Interviewer: The target is an exonuclease domain-containing protein from Streptomycetaceae, possibly just one domain of it: MAYNATFDLTLLSAELRRYGLPSLRERLDGRDPAPVIDPYTIDRWVDRYRRGKRNLEAVCTEYGVPLDAAHDATADALAAARLAAAIAHRHPKIAALGPAELHRRQIEWYAAWAADFQSFLRRKGDTAAVVDGTWPLREPADETV

The starting binder is an antibody Fv: VH: EVQLQESGPSLVKPSQTLSLTCSVTGDSFDYDAYSWIRKFPGNKLEYMGYIESNEFTEYHPSLKSRISITRDTSKNQYYLQLNSVTTEDTATYYCASYYLEVWGAGTTVTVSS VL: DIVLTQSPATLSVTPGDSVSLSCRASQSVGIDLHWYQQKSHESPRLLIKYTTKPLSGIPSRFSGSGSGTDFTLSINSVETEDFGMYFCQQSVNDTATFGGGTKLEIK

The predicted pose of the binder on its target:
């Protein structure tokens, strides 16, 4: 499990390419990593209108999940796993989904959030705003930018 | 933070349309969802419905035939219309955030001849 | 529709007493049960969400318990500021309903 998985997986894939190594997608024969359980994407869909920050610490506080002050990768991974369990406990419609189905639903939820957020930015004046709705892995952005 | 304030008439005649406005200050109005709730004489609360940032609405089934909730992003306002009112619609009307964590002060509406 | 039944309708107590307010659901709501306080001439105030989680700033004398169909709001050592109406609310399937309320009043 990984909190805000798109960020971590995309960064890893880009670092592999930077060192001349096969990307994550290349190592998976063109497939994305699966199943991925991402409490960030799940929380944003199931509790869409909750105000406040959605960083790992803030969401752990919301669900009563302890997060060690060290904040190392092991502690964060454990907190993400506990968050997934806490979210499922609070929200039965999440608990009803097996890991593979939850993975597929997160693809749709992240895309829907991105589209909604893009529309929001455009209404606020950024008429050319683009929000990338790809999850969990954004293959390398086109280098033409 | 988010603040909400109801406004509208305090007296409405039977068979007319009740129209109320909720003015929202603070946070990003466009991104959030908002609700209407009413409290009857005798302290009974009724959730009336909500409106999302994309203007999707959902209403209490008993009101669905005569309620409309709309929003105007340029004014940071959302609205309640309740058609064909009767004396049974006499209540204090509240606007609130989607999760009912932030409430307006409420506005009392009497339906009377 | 899910019906929430609160009891008692009125609870008369002396400041310093500890009390429990009941909310029963006509069918299971899991932990999707929330508690509100409404004092005279004020708007409702959310106290406890998801059965047990107090909002920031809620005094520790308030606590919630239960699951499924049977829920309790407890107030340890009632203070004079606590008198008023208390409502439970559920929103399983995004259709919110409220209980009929319990009036907490001074004896």
């Amino acid at each position: 499990m990984a909190y805000n998985a798109t960020f971590d997986l995309t960064l890893l894939s880009a670092e592999l390419r930077r060192y001349g190594l096969p990307s994550l997608r290349e190592r998976l024969d063109g497939r994305d990593p699966a199943p991925v359980i991402d409490p960030y994407t799940i929380d944003r869909w199931v509790d869409r209108y909750r105000r406040g920050k959605r960083n790992l610490e803030a969401v752990c506080t919301e669900y009563g999940v302890p997060l060690d002050a060290a904040h190392d990768a092991t502690a964060d991974a454990l907190a993400a796993a506990r968050l997934a369990a806490a979210i499922a406990h609070r929200h039965p419609k999440i608990a009803a989904l097996g890991p593979a189905e939850l993975h597929r639903r997160q693809i749709e939820w992240y895309a829907a959030w991105a589209a909604d957020f893009q529309s929001f930015l455009r209404r606020k004046g950024d008429t050319a705003a683009v929000v990338d709705g790809t999850w969990p892995l954004r293959e390398p952005a086109d280098e033409t930018v | 933070e988010v603040q909400l304030q109801e406004s509208g008439p305090s007296l409405v005649k039977p068979s007319q349309t009740l129209s109320l406005t909720c003015s929202v200050t603070g946070d990003s109005f466009d991104y959030d969802a908002y609700s209407w709730i009413r409290k009857f004489p005798g302290n009974k609360l009724e959730y009336m419905g909500y409106i999302e940032s994309n203007e999707f609405t959902e209403y209490h089934p008993s009101l669905k035939s005569r309620i409309s909730i709309t929003r105007d992003t340029s004014k940071n306002q959302y609205y309640l219309q309740l058609n064909s009112v009767t004396t049974e619609d006499t209540a204090t009307y509240y606007c609130a955030s989607y999760y009912l964590e932030v409430w307006g002060a409420g506005t009392t509406v009497t339906v009377s001849s | 529709d899910i019906v929430l039944t609160q009891s008692p309708a009125t609870l008369s107590v002396t400041p310093g007493d500890s009390v429990s307010l009941s909310c029963r659901a006509s069918q299971s709501v899991g932990i999707d049960l929330h508690w509100y306080q409404q004092k005279s001439h004020e708007s409702p105030r959310l106290l406890i969400k998801y059965t047990t989680k107090p909002l920031s700033g809620i005094p520790s004398r308030f606590s919630g318990s239960g699951s499924g169909t049977d829920f309790t709001l407890s107030i340890n050592s009632v203070e004079t500021e606590d008198f008023g109406m208390y409502f439970c609310q559920q929103s399983v399937n995004d259709t919110a309903t409220f209980g009929g309320g319990t009036k907490l009043e001074i004896k």

Where do they meet?

Designer: At a mostly basic site: a loop from Asp47 to Arg51, a helical patch from Asp116 to Lys124, and the regions around Glu62 and Arg90. Target residues have no prefix, while H: and L: mark the heavy and light chains, each numbered sequentially. Every structure and binding effect here comes from computation, not experiment. Each round alters the best design so far, which I call the template.

Interviewer: We begin in CDR-H1, with valine in place of H:Ser28. What happens?

Designer: Predicted binding is essentially unchanged. Neither side chain keeps a steady contact with the target. Neighbouring H:Asp27 gains a backbone hydrogen bond to Arg51, without evident benefit, so serine stays.

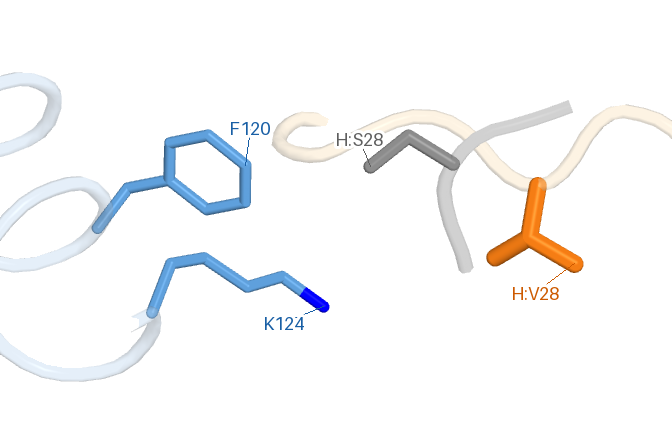
Valine in place of H:Ser28, shown with Phe120 and Lys124, with the old side chain gray, the new one orange and target residues blue. In every panel, a dashed line is a polar contact in that particular model; the text follows the consensus of the predictions, so the two can differ.

Interviewer: What about glutamate in place of H:Asp27 and arginine in place of H:Asp30?

Designer: The pair is predicted to weaken binding severely, and is dropped. In the template, H:Asp27 forms a salt bridge with Arg51, while H:Asp30 forms one with Lys124 and rests against Phe120. The variant cannot be placed reliably. Arginine may be repelled by Lys124, but the longer acid at H:27 could also contribute.

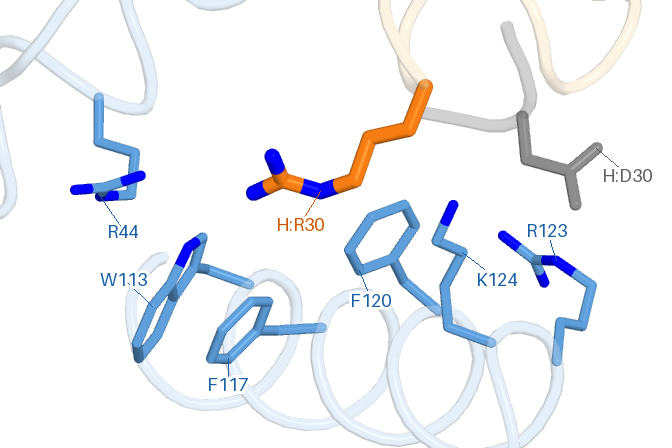
Arginine in place of H:Asp30, shown with Phe120, Arg123 and Lys124.

Interviewer: Now take serine in place of H:Asp30, phenylalanine in place of H:Tyr31, histidine in place of H:Ser53 and tryptophan in place of H:Tyr99.

Designer: That set underperforms badly in silico, leaving the template as it is. No dependable binding mode emerges. Serine gives up the charge that pairs with Lys124, and the aromatic swaps alter side chains lying against Phe120 and the Asp47 loop. H:Ser53 only grazes Tyr49 and Asp116. No single change can be blamed.

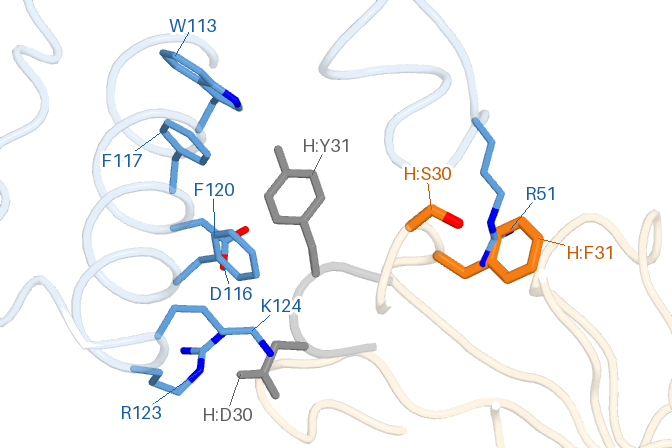
Phenylalanine in place of H:Tyr31 and serine in place of H:Asp30, overlaid on the template's pose with Phe120 and Lys124.

Interviewer: And arginine in place of H:Asp27, isoleucine in place of H:Tyr31, methionine in place of H:Tyr98 and isoleucine in place of L:Tyr50?

Designer: By the model, this variant is far less likely to bind, so it is discarded. Its placement is uncertain. It reverses the charge facing Arg51 and removes rings that lie against Phe120, Tyr49 and Arg90, respectively. Any of these could be costly.

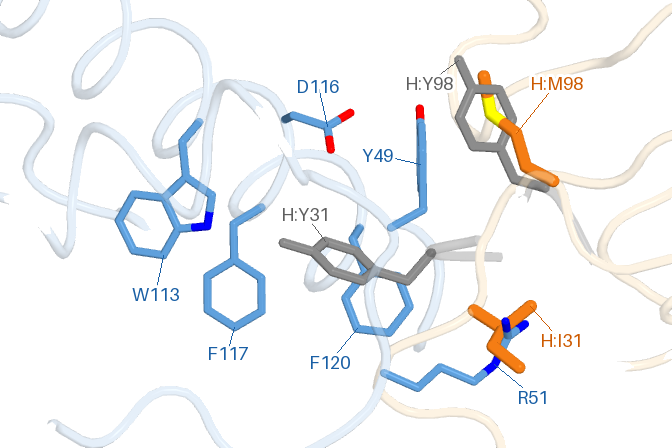
Isoleucine in place of H:Tyr31 and methionine in place of H:Tyr98, overlaid on the template's pose with Tyr49 and Phe120.

Interviewer: How does phenylalanine in place of H:Ala33, in CDR-H1, fare?

Designer: It is predicted to diminish binding sharply, and alanine stays. Alanine's methyl group sits against Tyr49, and with phenylalanine the model finds no convincing arrangement. There is probably too little room for a ring.

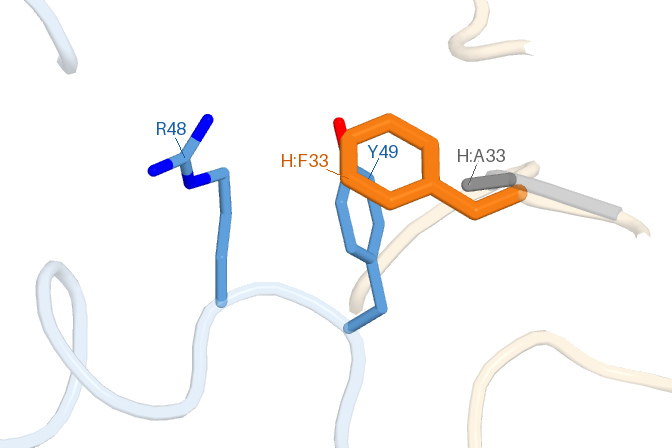
Phenylalanine in place of H:Ala33, overlaid on the template's pose with Arg48 and Tyr49.

Interviewer: Next door, what does asparagine in place of H:Asp32 do?

Designer: It is predicted to strengthen binding and enters the template. Aspartate forms a salt bridge with Arg51, whereas the similarly shaped but neutral asparagine only brushes Tyr49 and Arg51. The contacts don't explain the gain. Perhaps an uncharged group is easier to shield from water here.

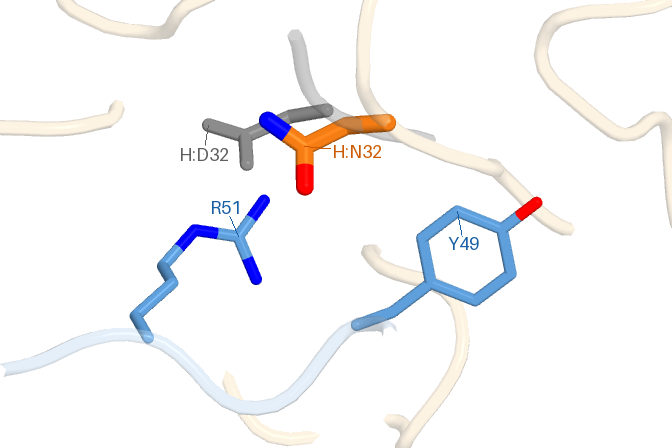
Asparagine in place of H:Asp32, shown with Tyr49 and Arg51.

Interviewer: In CDR-L2, what about glutamate in place of L:Tyr50?

Designer: A steep drop in binding is predicted, so tyrosine is kept. Its ring lies against Arg90 and His91, and the glutamate variant has no trustworthy pose. An acid might seem a natural partner for arginine, but the broad aromatic face appears to matter more. Glutamate might also be repelled by the target's Glu62.

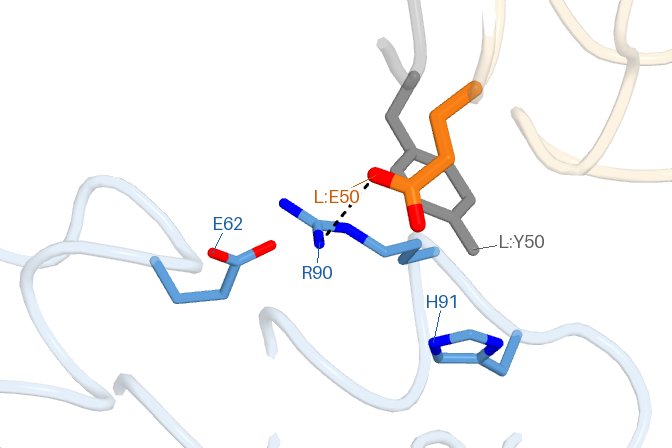
Glutamate in place of L:Tyr50, shown with Glu62, Arg90 and His91.

Interviewer: And histidine alone in place of H:Ser53, in CDR-H2?

Designer: It outperforms the template in silico and is carried forward. Serine hardly reaches Tyr49, but histidine hydrogen-bonds to Arg48, Tyr49 and Asp116 and nestles against Asp116. Its ring can both donate and accept hydrogen bonds, which likely suits this mixed polar spot. That seems to outweigh losing a salt bridge the template makes between H:Asp30 and Arg123. It also suggests histidine was not the problem in round three.

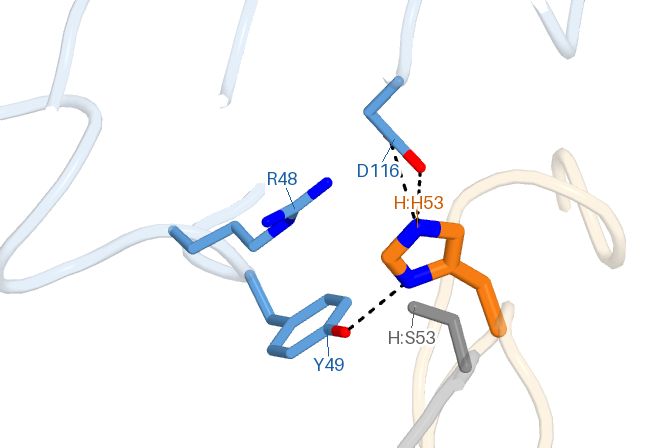
Histidine in place of H:Ser53, shown with Arg48, Tyr49 and Asp116.

Interviewer: What comes of tyrosine in place of L:Val92, in CDR-L3?

Designer: The variant is about as likely to bind as before, by the model, and valine remains. Valine has no lasting target contact, and even the larger tyrosine only skims the target's Pro92.

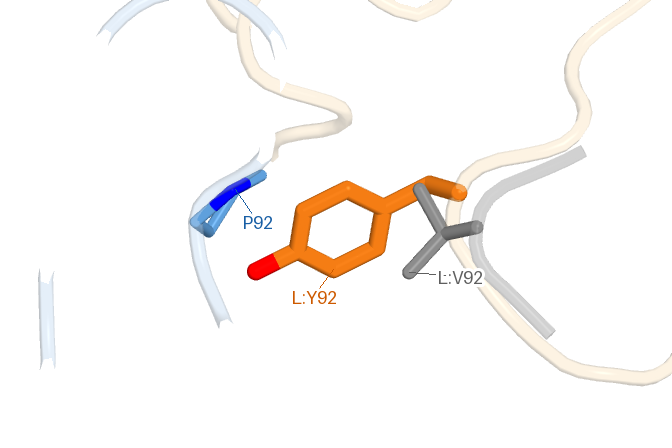
Tyrosine in place of L:Val92, shown with the target's Pro92.

Interviewer: Suppose we put lysine in place of H:His53.

Designer: That is predicted to weaken binding greatly, so histidine stays. The histidine's hydrogen bonds vanish, and lysine's positive charge ends up near Arg123, where repulsion is plausible. The binder shifts: H:Asp30 loses Lys124, and H:Phe29 replaces H:Tyr31 against Phe120.

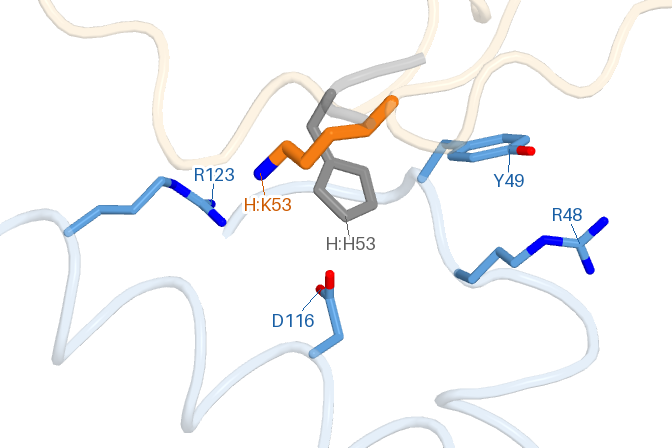
Lysine in place of H:His53, shown with Arg48, Tyr49, Asp116 and Arg123.

Interviewer: In CDR-H3, how about asparagine in place of H:Tyr98?

Designer: It underperforms by a wide margin in silico and is not kept. H:Tyr98 leans on the target's Tyr49, and the variant settles into no reliable pose. A small polar amide probably cannot replace that aromatic surface.

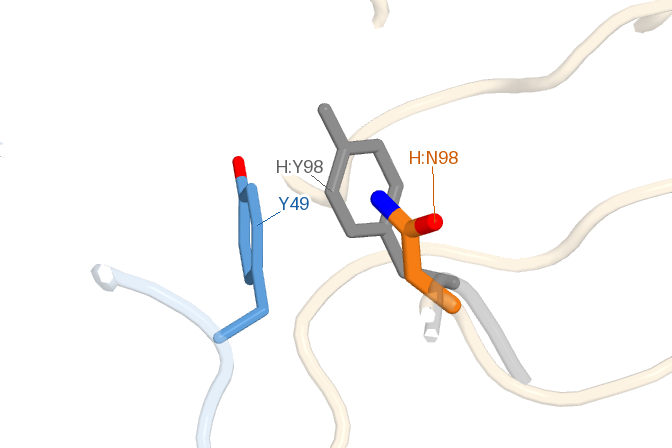
Asparagine in place of H:Tyr98, overlaid on the template's pose with Tyr49.

Interviewer: And asparagine in place of H:Tyr99, together with valine in place of L:Ile31 in CDR-L1?

Designer: Together they are predicted to boost binding, and both join the template. H:Tyr99 hydrogen-bonds to Asp47 and lies along Asp47, Tyr49 and Arg50, while asparagine merely grazes Arg51. Valine keeps isoleucine's contacts with His89 and Arg90. The contacts offer no clear reason for the gain, and neither change can be credited alone. Still, the ring at H:99 appears dispensable, unlike its neighbour's.

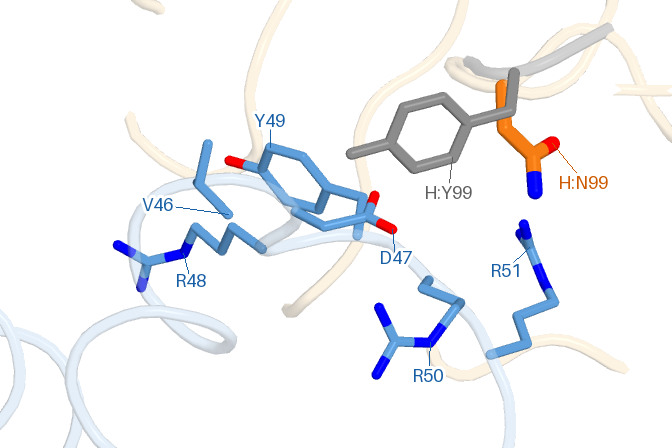
Asparagine in place of H:Tyr99, shown with Asp47, Tyr49, Arg50 and Arg51.

Interviewer: Consider arginine in place of H:Tyr31, aspartate in place of H:Glu52, alanine in place of H:His53 and aspartate in place of H:Glu55.

Designer: This combination is less likely to bind, by the model, and is set aside. Arginine preserves tyrosine's packing against Phe117 and Phe120, and neither acid at H:55 engages the target. The shorter H:Asp52 still touches Tyr49 but loses glutamate's hydrogen bond to it. Alanine contacts Tyr49, with a backbone hydrogen bond, but gives up Arg48 and Asp116. The thinner polar network in CDR-H2 is the likely cost.

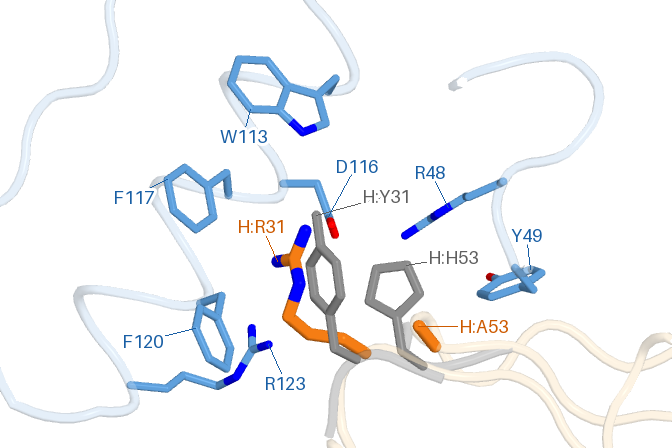
Arginine in place of H:Tyr31 and alanine in place of H:His53, shown with Arg48, Tyr49, Asp116, Phe117 and Phe120.

Interviewer: What about arginine in place of H:Tyr31, aspartate in place of H:Glu101, glutamine in place of L:Asp32 and arginine in place of L:Pro54?

Designer: The set is predicted to strengthen binding and becomes the template. H:Arg31 again lies against Phe117 and Phe120, as a flat, cationic group can do with aromatic rings. Two positions that had no steady contact now engage: H:Asp101 in CDR-H3 forms a salt bridge with Arg51, and L:Gln32 in CDR-L1 hydrogen-bonds to His91 and the Arg90 backbone. L:Arg54, like proline, makes no lasting contact. The new polar links plausibly explain the gain, though no change is isolated.

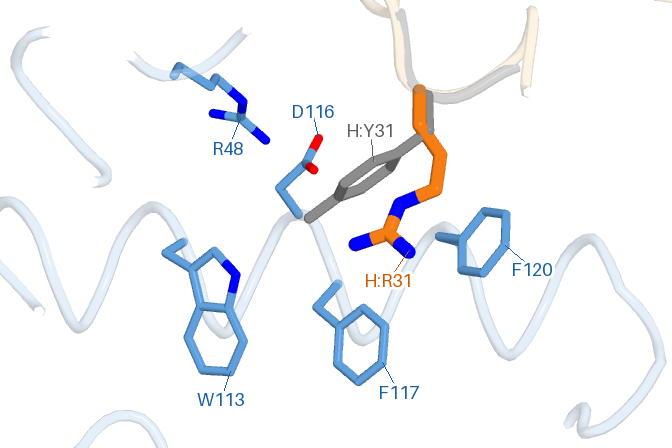
Arginine in place of H:Tyr31, shown with Phe117 and Phe120.

Interviewer: Which design comes out best overall?

Designer: That one, which far outperforms the start in silico and has a confidently modelled interface: VH: EVQLQESGPSLVKPSQTLSLTCSVTGDSFDRNAYSWIRKFPGNKLEYMGYIEHNEFTEYHPSLKSRISITRDTSKNQYYLQLNSVTTEDTATYYCASYNLDVWGAGTTVTVSS VL: DIVLTQSPATLSVTPGDSVSLSCRASQSVGVQLHWYQQKSHESPRLLIKYTTKRLSGIPSRFSGSGSGTDFTLSINSVETEDFGMYFCQQSVNDTATFGGGTKLEIK

It carries H:Arg31, H:Asn32, H:His53, H:Asn99, H:Asp101, L:Val31, L:Gln32 and L:Arg54. In this complex, H:Asn99 hydrogen-bonds to Asp47.

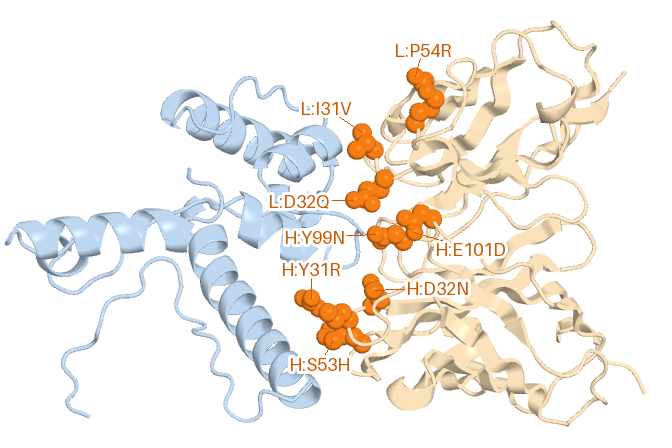
The whole final complex, with the target pale blue, the binder pale orange and side chains that differ from the start as orange spheres.

Interviewer: So what does this target want from a binder?

Designer: The predictions favor enclosing Tyr49 with a small H:Ala33, an aromatic H:Tyr98 and hydrogen bonds from H:Glu52 and H:His53, the latter also reaching Arg48 and Asp116. They favor acids at H:27 and H:101 for Arg51 and at H:30 for Lys124, but neutral asparagine at H:32. Phe117 and Phe120 accept tyrosine or arginine at H:31.

On the light chain, the favored arrangement puts L:Tyr50, L:Val31 and the amide of L:Gln32 around Arg90 and His91, with L:Lys49 and L:Lys53 beside Glu62.

The predictions argue against bulk at H:33, lysine at H:53 and trading the rings at H:98 or L:50 for smaller polar groups. Positive charge at H:27 or H:30 also looks risky, though it appears only alongside other changes.